# Reading a helical minibinder against a NUDIX domain, one substitution at a time

Target, NUDIX domain-containing protein: MNSRTIVSAIIEKDNKLLFGRKSPNIGPYPNTWHLLGGGMKKNETFESAVRREVKEEANIDVEIIEKVGVDEDDEPNKHGQLTHYIFHVYKVRYISGEIKPGDDITELKWIDKDKINELDLCRPSKKLFSD

Starting minibinder, 86 residues: ESLLQKVARIRAEYDRLARKPVLTEADRKELIRILVKLLTYRVELEAMLPSESAEERAALERMIAEIERLIREIEAELERAARAAQ

Predicted structure:
């Protein structure tokens, strides 16, 4: 089974978190909301990968607050191949920029922290925000 | 078992892995398990800070700093493994 390391960002601005959504036919979690993030590039730390992915996907700058979790899940990748995902999750703070969907993100939304449980979250994100 | 004892035990588990010249896939999974526990202990220690005396708070802060050092060391190892797998 393939294995892939992903960094994920819990992006805070005031009392809101930023989530993204991809086209219905892309990736393992179609039509659900998810944290921004992605794979590592050569010679990156987890933190540098977080900053890069957030910039690529949402066009904003963030500062790292802290690592908050590591999670694992088995899901088909965008080619249908069963993949073991390892998610390194960081809490980050919005610094600047106007959100603009980039890469394969089609929609971005600031969600009030009190309303996260009303969102149709992908399975990995559900784990992070459940009690 | 006290939180101090839990931190000491998890530190010993990490030290054993860190002495190995080459880490296996099973070792990397063990590092992830250790990392999850360290993150949990950090949350528990931080929750104790507001209710402790200044002397006790300083001791807790030293424990938290130790945990953060361990987290960074484990992250460095896992980052190397993730880049090598690409």
């Amino acid at each position: 089974m393939n294995s892939r390391t992903i960094v994920s960002a819990i992006i805070e601005k005031d009392n809101k978190l930023l989530f993204g959504r991809k086209s219905p036919n892309i990736g393992p979690y179609p039509n659900t909301w998810h944290l921004l993030g992605g794979g590592m590039k050569k010679n990156e730390t987890f933190e540098s990968a977080v900053r890069r992915e957030v910039k690529e996907e949402a066009n904003i700058d963030v500062e790292i607050i802290e690592k908050v979790g590591v999670d694992e899940d088995d899901e088909p990748n965008k080619h249908g191949q069963l993949t073991h995902y390892i998610f390194h999750v960081y809490k980050v703070r919005y610094i600047s920029g106007e959100i603009k969907p980039g890469d394969d993100i089609t929609e971005l939304k600031w969600i009030d922290k009190d309303k996260i449980n009303e969102l149709d979250l992908c399975r990995p994100s559900k784990k992070l925000f459940s009690d | 078992e006290s939180l101090l004892q839990k931190v000491a035990r998890i530190r010993a588990e990490y030290d054993r892995l860190a002495r190995k010249p080459v880490l296996t896939e099973a070792d990397r999974k063990e590092l992830i398990r250790i990392l999850v526990k360290l993150l949990t202990y950090r949350v528990e220690l931080e929750a104790m800070l507001p209710s402790e005396s200044a002397e006790e708070r300083a001791a807790l802060e030293r424990m938290i700093a130790e945990i953060e050092r361990l987290i960074r060391e484990i992250e460095a190892e896992l980052e190397r493994a993730a880049r090598a797998a690409q």

NUDIX proteins are best known as hydrolases of nucleotide-like molecules. The binder laid its second and third helices across one face of the target. The structures and all the binding effects described here were computed, and none was measured in a laboratory.

The target's face mixed several kinds of chemistry. Val68, Gly69, Val70 and Ile86 offered nonpolar surface, and Phe46 added an aromatic ring. Glu66, Glu72 and Asp74 carried negative charge, while Lys67 carried positive charge between them. A loop from Met40 to Thr45 bordered the site.

In the starting model, the binder's helix 2 placed Ile32 against Ile86, Leu35 against Lys67 and Val70, and Leu39 against Val68 and Gly69. Its Arg42 formed a salt bridge with Glu66. From helix 3, Glu75 paired with Lys67, Leu78 touched Phe46, and Glu79 hydrogen-bonded to the backbone of Phe46. Ala82 sat against Thr5 near the binder's C-terminus.

Each variant below was compared with the working design, meaning the best design found up to that point.

## 1. I71M and E75R

The first variant combined two substitutions on the binder's helix 3, I71M and E75R. It was a far poorer predicted binder, so the starting sequence remained the working design. Ile71 had made only marginal contact with the target's Lys67. Glu75 had done much more: it formed a salt bridge with Lys67, lay against Phe46 and hydrogen-bonded to Tyr90. The variant gave no reliable predicted pose, so its new contacts could not be read. Arginine would have brought a positive charge towards Lys67, a likely source of repulsion, but the pair did not separate the two effects.

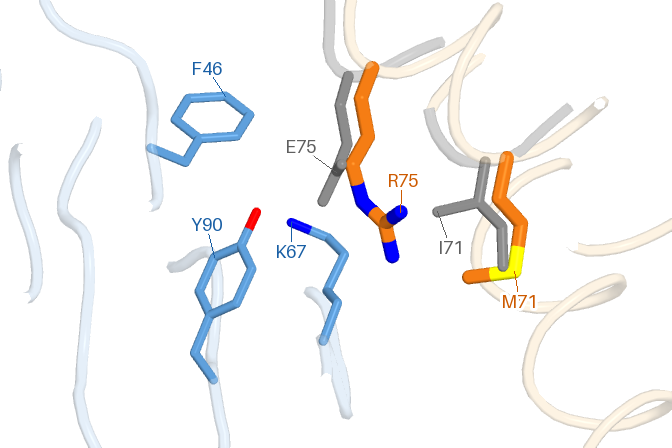
Close-up of E75R and I71M laid onto the earlier design's pose, with old side chains in gray, new ones in orange and the target's Phe46, Lys67 and Tyr90 in blue. Here and below, any dashes link polar atoms that lie close in one sampled model; the description keeps to bonds found in a majority of the models.

## 2. K29R

This variant carried K29R, near the start of the binder's helix 2. Computed binding went up, and the substitution was carried forward. Lys29 had made no lasting contact with the target. Arg29 formed a salt bridge with Asp74 and rested against His84, while the neighboring Ile32 gained contact with Glu72. The gain may reflect a positive charge now engaged with an acidic part of the target. Lysine has the same charge, so charge alone would not account for the difference.

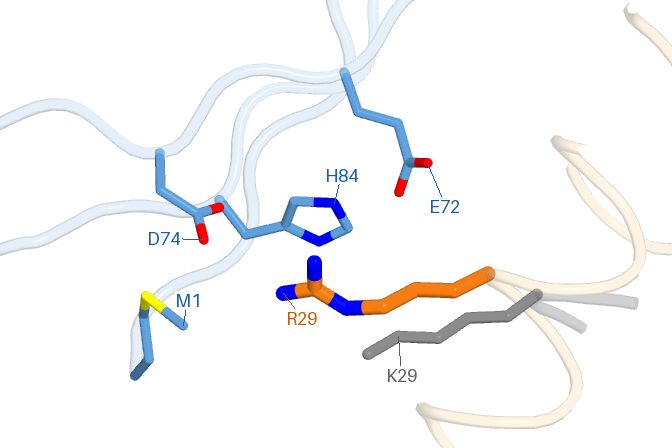
Close-up of K29R with the target's Met1, Glu72, Asp74 and His84.

## 3. L39E

In the next variant, L39E replaced a leucine in the middle of the helix 2 interface. The result was a far poorer predicted binder, and the working design kept its leucine. Leu39 had been set against the target's Val68 and Gly69. With glutamate there, the prediction no longer settled on a trustworthy pose, so no replacement contacts could be described. A charged side chain is poorly suited to a nonpolar surface, which probably contributed to the loss.

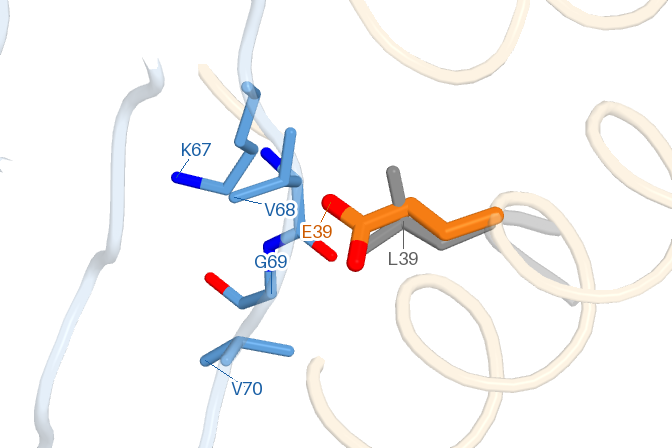
Close-up of L39E laid onto the earlier design's pose, with the target's Lys67, Val68, Gly69 and Val70.

## 4. I32V

I32V trimmed a nonpolar side chain on helix 2. Predicted binding was essentially unchanged, and Ile32 was retained. The isoleucine had touched the target's Val70, Glu72 and Ile86; valine kept the first two contacts and lost the third. Valine is smaller but still nonpolar, which may be why the substitution was tolerated.

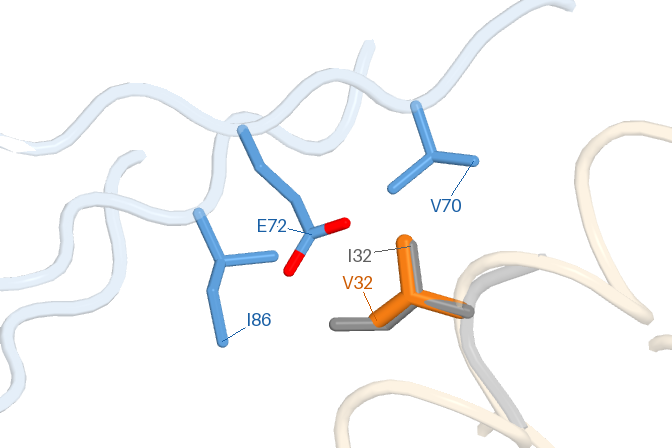
Close-up of I32V with the target's Val70, Glu72 and Ile86.

## 5. L35E and E46R

Two positions on helix 2 changed together here, through L35E and E46R. The variant was a better predicted binder and became the working design. Leu35 had lain against the target's Lys67 and Val70; Glu35 kept the contact with Val70 and formed a salt bridge with Lys67. Glu46 had sat near Glu66, a residue of the same charge, whereas Arg46 formed a salt bridge with it. Ile71 also gained contact with Lys67. Both substitutions placed opposite charges together, a plausible reason for the gain, though their separate shares remained unknown.

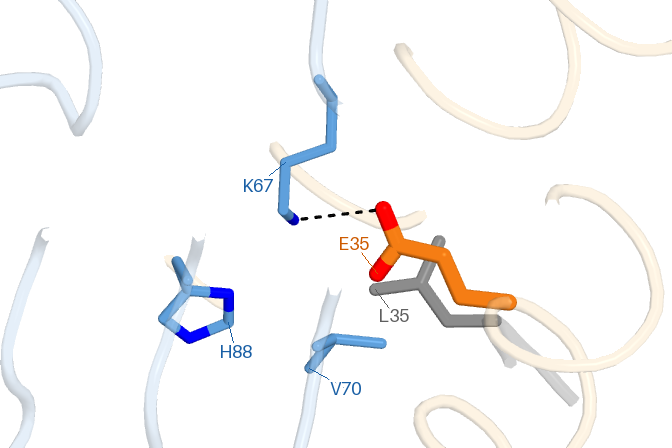
Close-up of L35E with the target's Lys67, Val70 and His88.

## 6. R29K

R29K restored the original lysine at position 29, now within the improved sequence. Computed binding stayed level, and Arg29 was kept. In this comparison, both arginine and lysine formed a salt bridge with the target's Glu72. Their shared positive charge may explain why they performed alike. The earlier advantage of arginine therefore seemed to depend on the surrounding sequence or on the modelled pose.

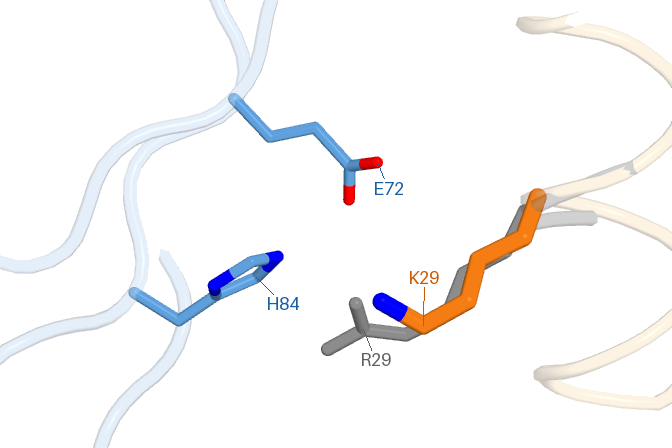
Close-up of R29K with the target's Glu72 and His84.

## 7. R46E and E68D

This variant joined R46E on helix 2 to E68D on helix 3. It was a far poorer predicted binder and was set aside. Arg46 had formed a salt bridge with the target's Glu66; Glu46 instead lay close to that residue with a matching negative charge. Glu68 had also been near Glu66, but Asp68 made no lasting contact. Ile32 lost its contact with Val70, and Ile71 lost Lys67. Repulsion at position 46 probably contributed, although the pairing prevented a firm assignment.

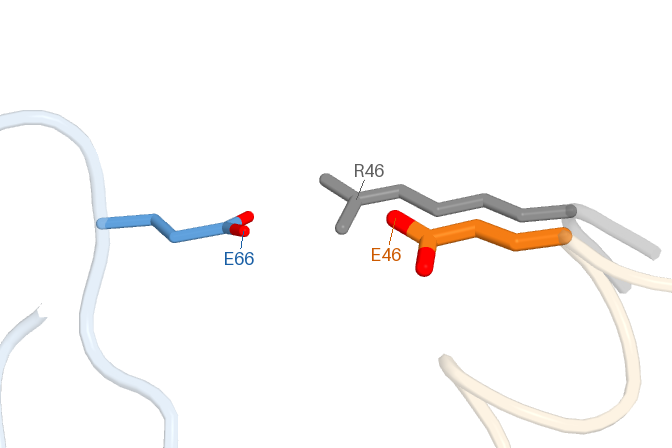
Close-up of R46E with the target's Glu66.

## 8. E75D

E75D shortened an acidic side chain on helix 3 by one carbon. On its own, it made a better predicted binder, and Asp75 entered the working design. Glu75 had touched the target's Phe46 and Lys67, formed a salt bridge with Lys67 and hydrogen-bonded to Tyr90. Asp75 kept the salt bridge and the contact with Phe46, but lost the hydrogen bond and the broader packing against Lys67. Leu39 also lost contact with Lys67. The listed contacts became fewer, so they did not explain the improvement.

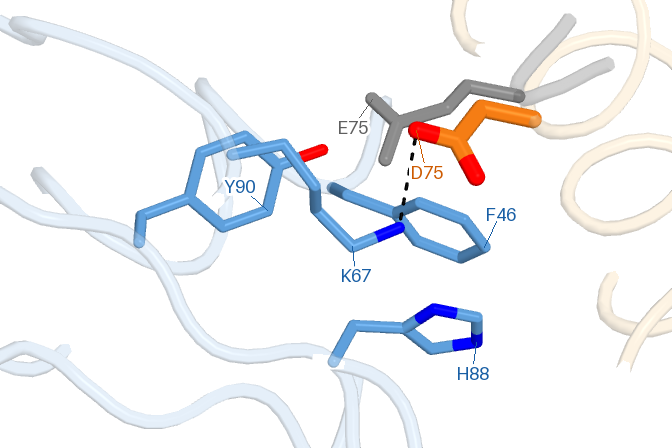
Close-up of E75D with the target's Phe46, Lys67, His88 and Tyr90.

## 9. I32K

At position 32, I32K exchanged a nonpolar side chain for a positively charged one. Predicted binding became poorer, and isoleucine stayed in place. Lys32 still touched the target's Val70 and Glu72 and gained a salt bridge with Glu72, but it lost Ile86. Nearby, Arg29 lost its salt bridge with Glu72 and its contacts with His84. Losing Ile86 alone was unlikely to be the cause, since valine had lost it without a penalty. The poorer fit of a charged group beside nonpolar surface is a more likely factor.

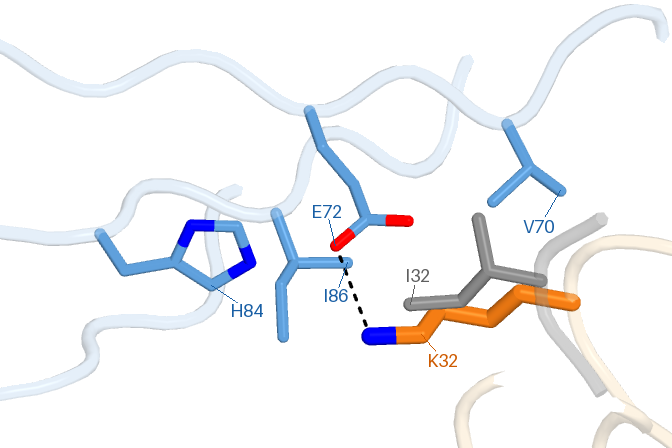
Close-up of I32K with the target's Val70, Glu72, His84 and Ile86.

## 10. V36M

V36M introduced a longer nonpolar side chain on helix 2. The variant was predicted to bind about as well as the working design, which was left unchanged. Val36 had touched the target's Val70; Met36 kept that contact and added Asp71. Elsewhere, Glu35, Leu39 and Arg83 gained contacts, while Ile32 and Ile71 lost some. Keeping a nonpolar group against Val70 may have been enough to preserve the prediction.

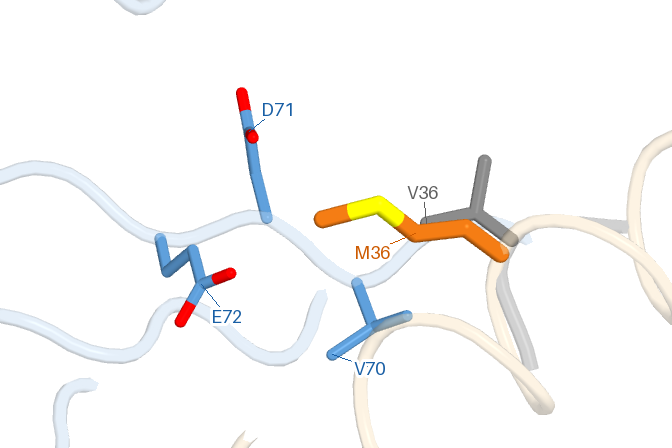
Close-up of V36M with the target's Val70, Asp71 and Glu72.

## 11. R83S

R83S replaced a long, charged residue near the end of helix 3 with a small polar one. There was no meaningful change in predicted binding, and Arg83 was retained. In the working design, it had made only slight contact with the target's Asn43 and Glu44. The side chain of Ser83 hydrogen-bonded to the backbone of Asn43. Arg83 had contributed little contact to lose, which fits the neutral result.

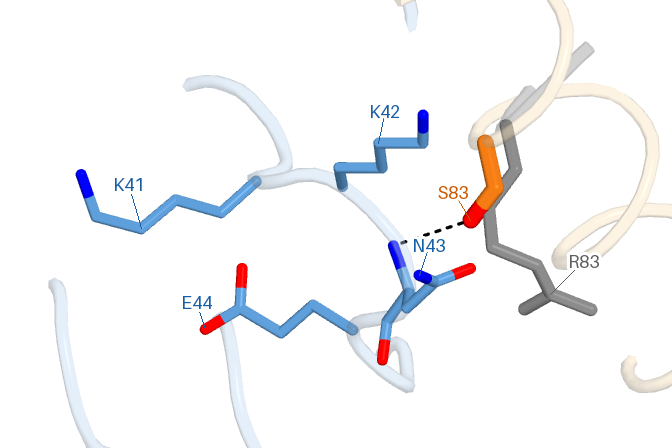
Close-up of R83S with the target's Lys41, Lys42, Asn43 and Glu44.

## 12. R46N and E79R

Here R46N on helix 2 was paired with E79R on helix 3. Computed binding fell sharply, and neither substitution was kept. Asn46 made no lasting contact where Arg46 had formed a salt bridge with the target's Glu66. Arg79 still lay against Thr45 and Phe46, but lost the side-chain hydrogen bond that Glu79 had made to the backbone of Phe46. Arg29, Ile71 and Leu78 also lost contacts. The lost charge pairing at position 46 may have mattered, but this variant could not separate it from the change at 79.

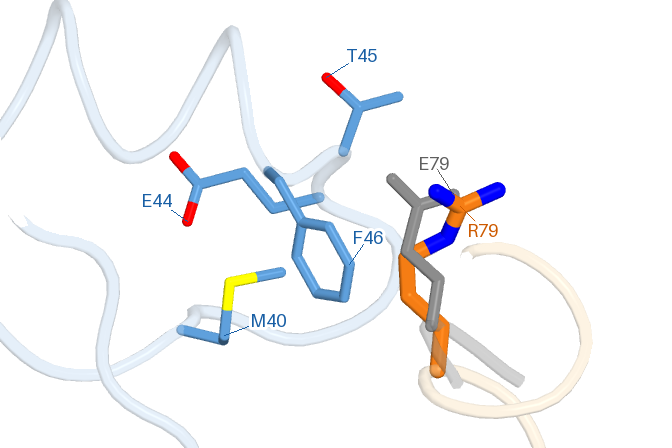
Close-up of E79R with the target's Met40, Glu44, Thr45 and Phe46.

## 13. R29S and E68N

R29S and E68N removed one positive and one negative charge from the binder. Together they left predicted binding about the same, and the working design stood. Arg29 had formed salt bridges with the target's Glu72 and Asp74 and had also engaged His84; Ser29 retained only a hydrogen bond to Glu72. Glu68 had lain near the like-charged Glu66, while Asn68 made no lasting contact. Relief of that repulsion might have offset the losses at position 29, but the pair did not test this.

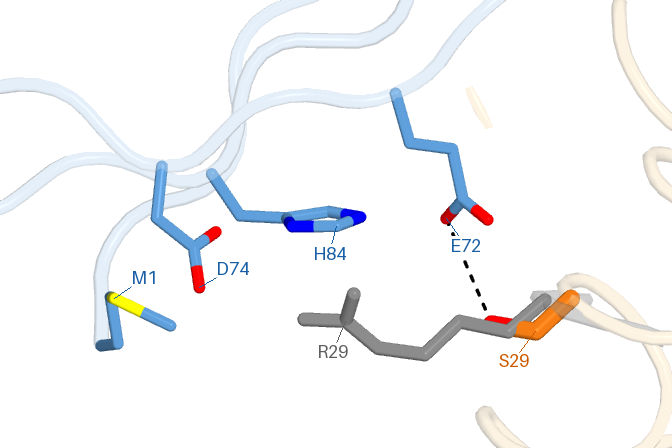
Close-up of R29S with the target's Met1, Glu72, Asp74 and His84.

## 14. R29T and E79Y

This variant combined R29T with E79Y, one substitution on each interface helix. It was a poorer predicted binder and was not adopted. Thr29 touched and hydrogen-bonded to the target's Glu72, but the salt bridges and the His84 contacts of Arg29 were gone. Tyr79 reached Met40, Glu44, Thr45 and Phe46, and its side chain hydrogen-bonded to the backbone of Glu44 instead of Phe46. Broader contact at position 79 evidently did not rescue the pair, and the contacts did not show which substitution was responsible.

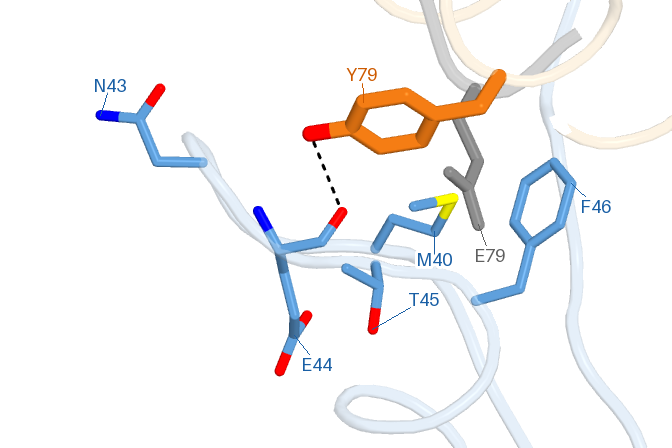
Close-up of E79Y with the target's Met40, Asn43, Glu44, Thr45 and Phe46.

## 15. R42E

R42E reversed the charge at a central position on helix 2. Predicted binding declined, so Arg42 remained. It had formed a salt bridge with the target's Glu66, and its side chain had hydrogen-bonded to the backbone of Lys67. Glu42 made no lasting contact. Arg46 also lost its salt bridge with Glu66, and Ile71 lost Lys67. A negative charge facing Glu66 was probably unfavorable.

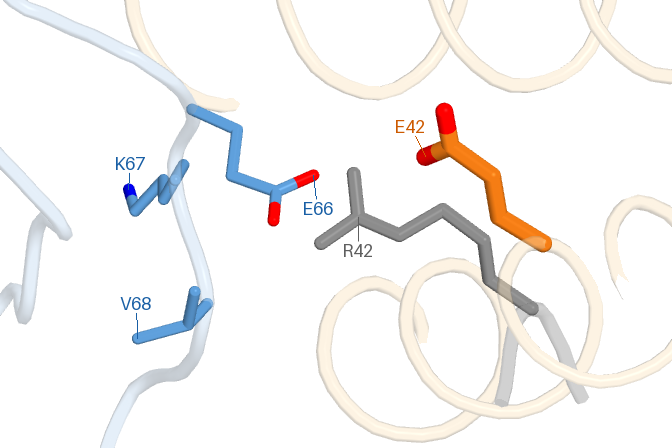
Close-up of R42E with the target's Glu66, Lys67 and Val68.

## 16. A82I

A82I enlarged a small nonpolar residue near the end of helix 3. The prediction was nearly level with that of the working design, and alanine was kept. Ala82 had touched the target's Thr5; Ile82 retained that contact and added Phe46. Other changes were mixed: Glu35 and Gln86 gained contacts, while Ile71 and Leu78 lost some. Added nonpolar contact here brought no clear predicted benefit.

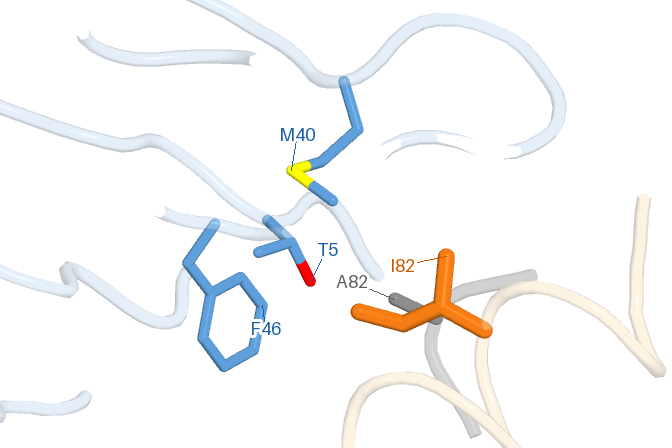
Close-up of A82I with the target's Thr5, Met40 and Phe46.

## 17. L78F

L78F put an aromatic ring in place of leucine on helix 3. Computed binding was effectively unchanged, and Leu78 stayed. Both side chains lay against the target's Phe46 and His88. Since both are large and nonpolar, they may have filled the same role.

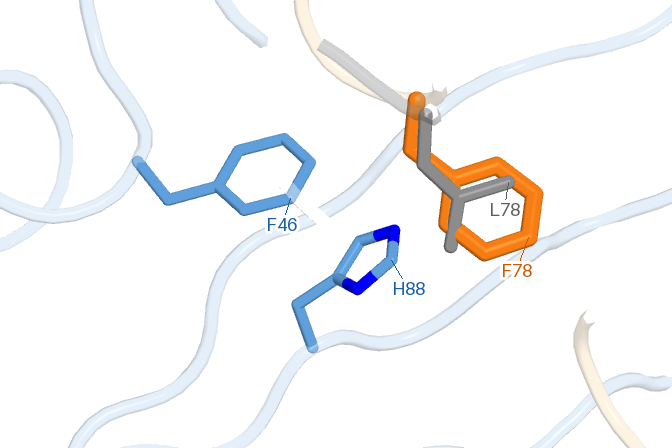
Close-up of L78F with the target's Phe46 and His88.

## 18. E35D and E79K

E35D shortened an acidic residue on helix 2, while E79K reversed a charge on helix 3. The combination was a far poorer predicted binder and was rejected. Asp35 kept both the salt bridge with the target's Lys67 and the contact with Val70. Lys79 touched Met40 and hydrogen-bonded through its side chain to the backbone of Glu44, losing Glu79's contacts with Thr45 and Phe46. Ile71 and Leu78 lost contacts as well. The larger local disruption was at position 79, but the effects were not isolated.

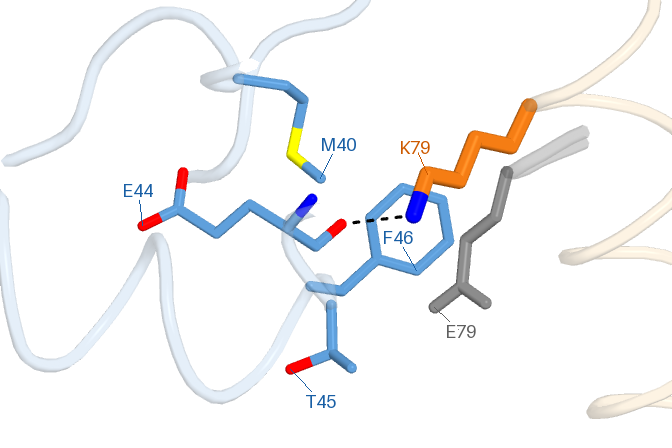
Close-up of E79K with the target's Met40, Glu44, Thr45 and Phe46.

## The final design

The best design overall was the one established by E75D. It differed from the start by K29R, L35E, E46R and E75D, and was a far better predicted binder than the starting sequence.

Final design: ESLLQKVARIRAEYDRLARKPVLTEADRRELIRIEVKLLTYRVELRAMLPSESAEERAALERMIAEIERLIREIDAELERAARAAQ

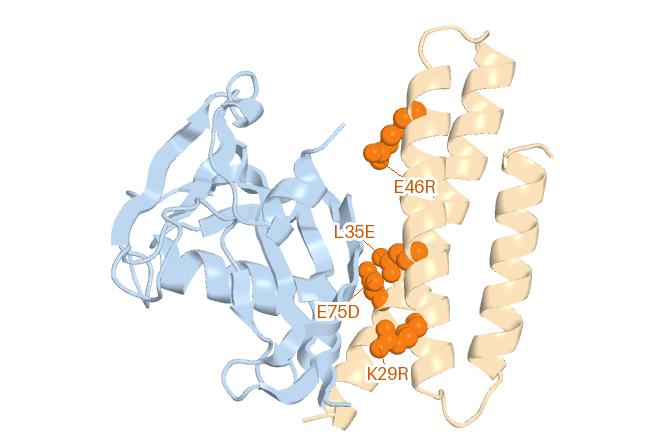
The whole final complex, with the target in pale blue, the binder in pale orange and the side chains that differ from the start as orange spheres.

## What this target wants from a binder

The predictions favored a nonpolar center on helix 2, flanked by matched charges. Leu39 suited the target's Val68 and Gly69, and glutamate there was strongly disfavored. At position 32, isoleucine and valine performed alike, while lysine was poorer despite gaining a salt bridge. A new charge pair did not necessarily repay the loss of a nonpolar side chain.

Near the target's Glu66, positive charge was favored. Arg42 had the clearest support, because reversing its charge alone weakened predicted binding. Arg46 was also favored, though every test there included a second substitution. Near Lys67, the predictions favored acidic residues. Asp75 improved on Glu75 in a single-substitution test, while Glu35 arrived alongside E46R and its own contribution was unresolved.

Glu79 was best left alone on present evidence. Arginine, tyrosine and lysine all appeared in poorer variants, and all lost the side-chain hydrogen bond to the backbone of Phe46. Each came with another substitution, so this remains a caution rather than a proven rule.

Other positions were more forgiving. Arginine and lysine were equivalent at position 29 in the improved sequence, and even serine was tolerated alongside E68N. Met36, Phe78, Ile82 and Ser83 each left predicted binding about the same. The separate roles of positions 68 and 71 were not resolved.

Overall, the predictions favor keeping nonpolar side chains at 32 and 39, positive charge at 42 and 46, and a short acidic side chain at 75. They advise against placing negative charge beside Glu66, or judging a substitution by its number of contacts alone.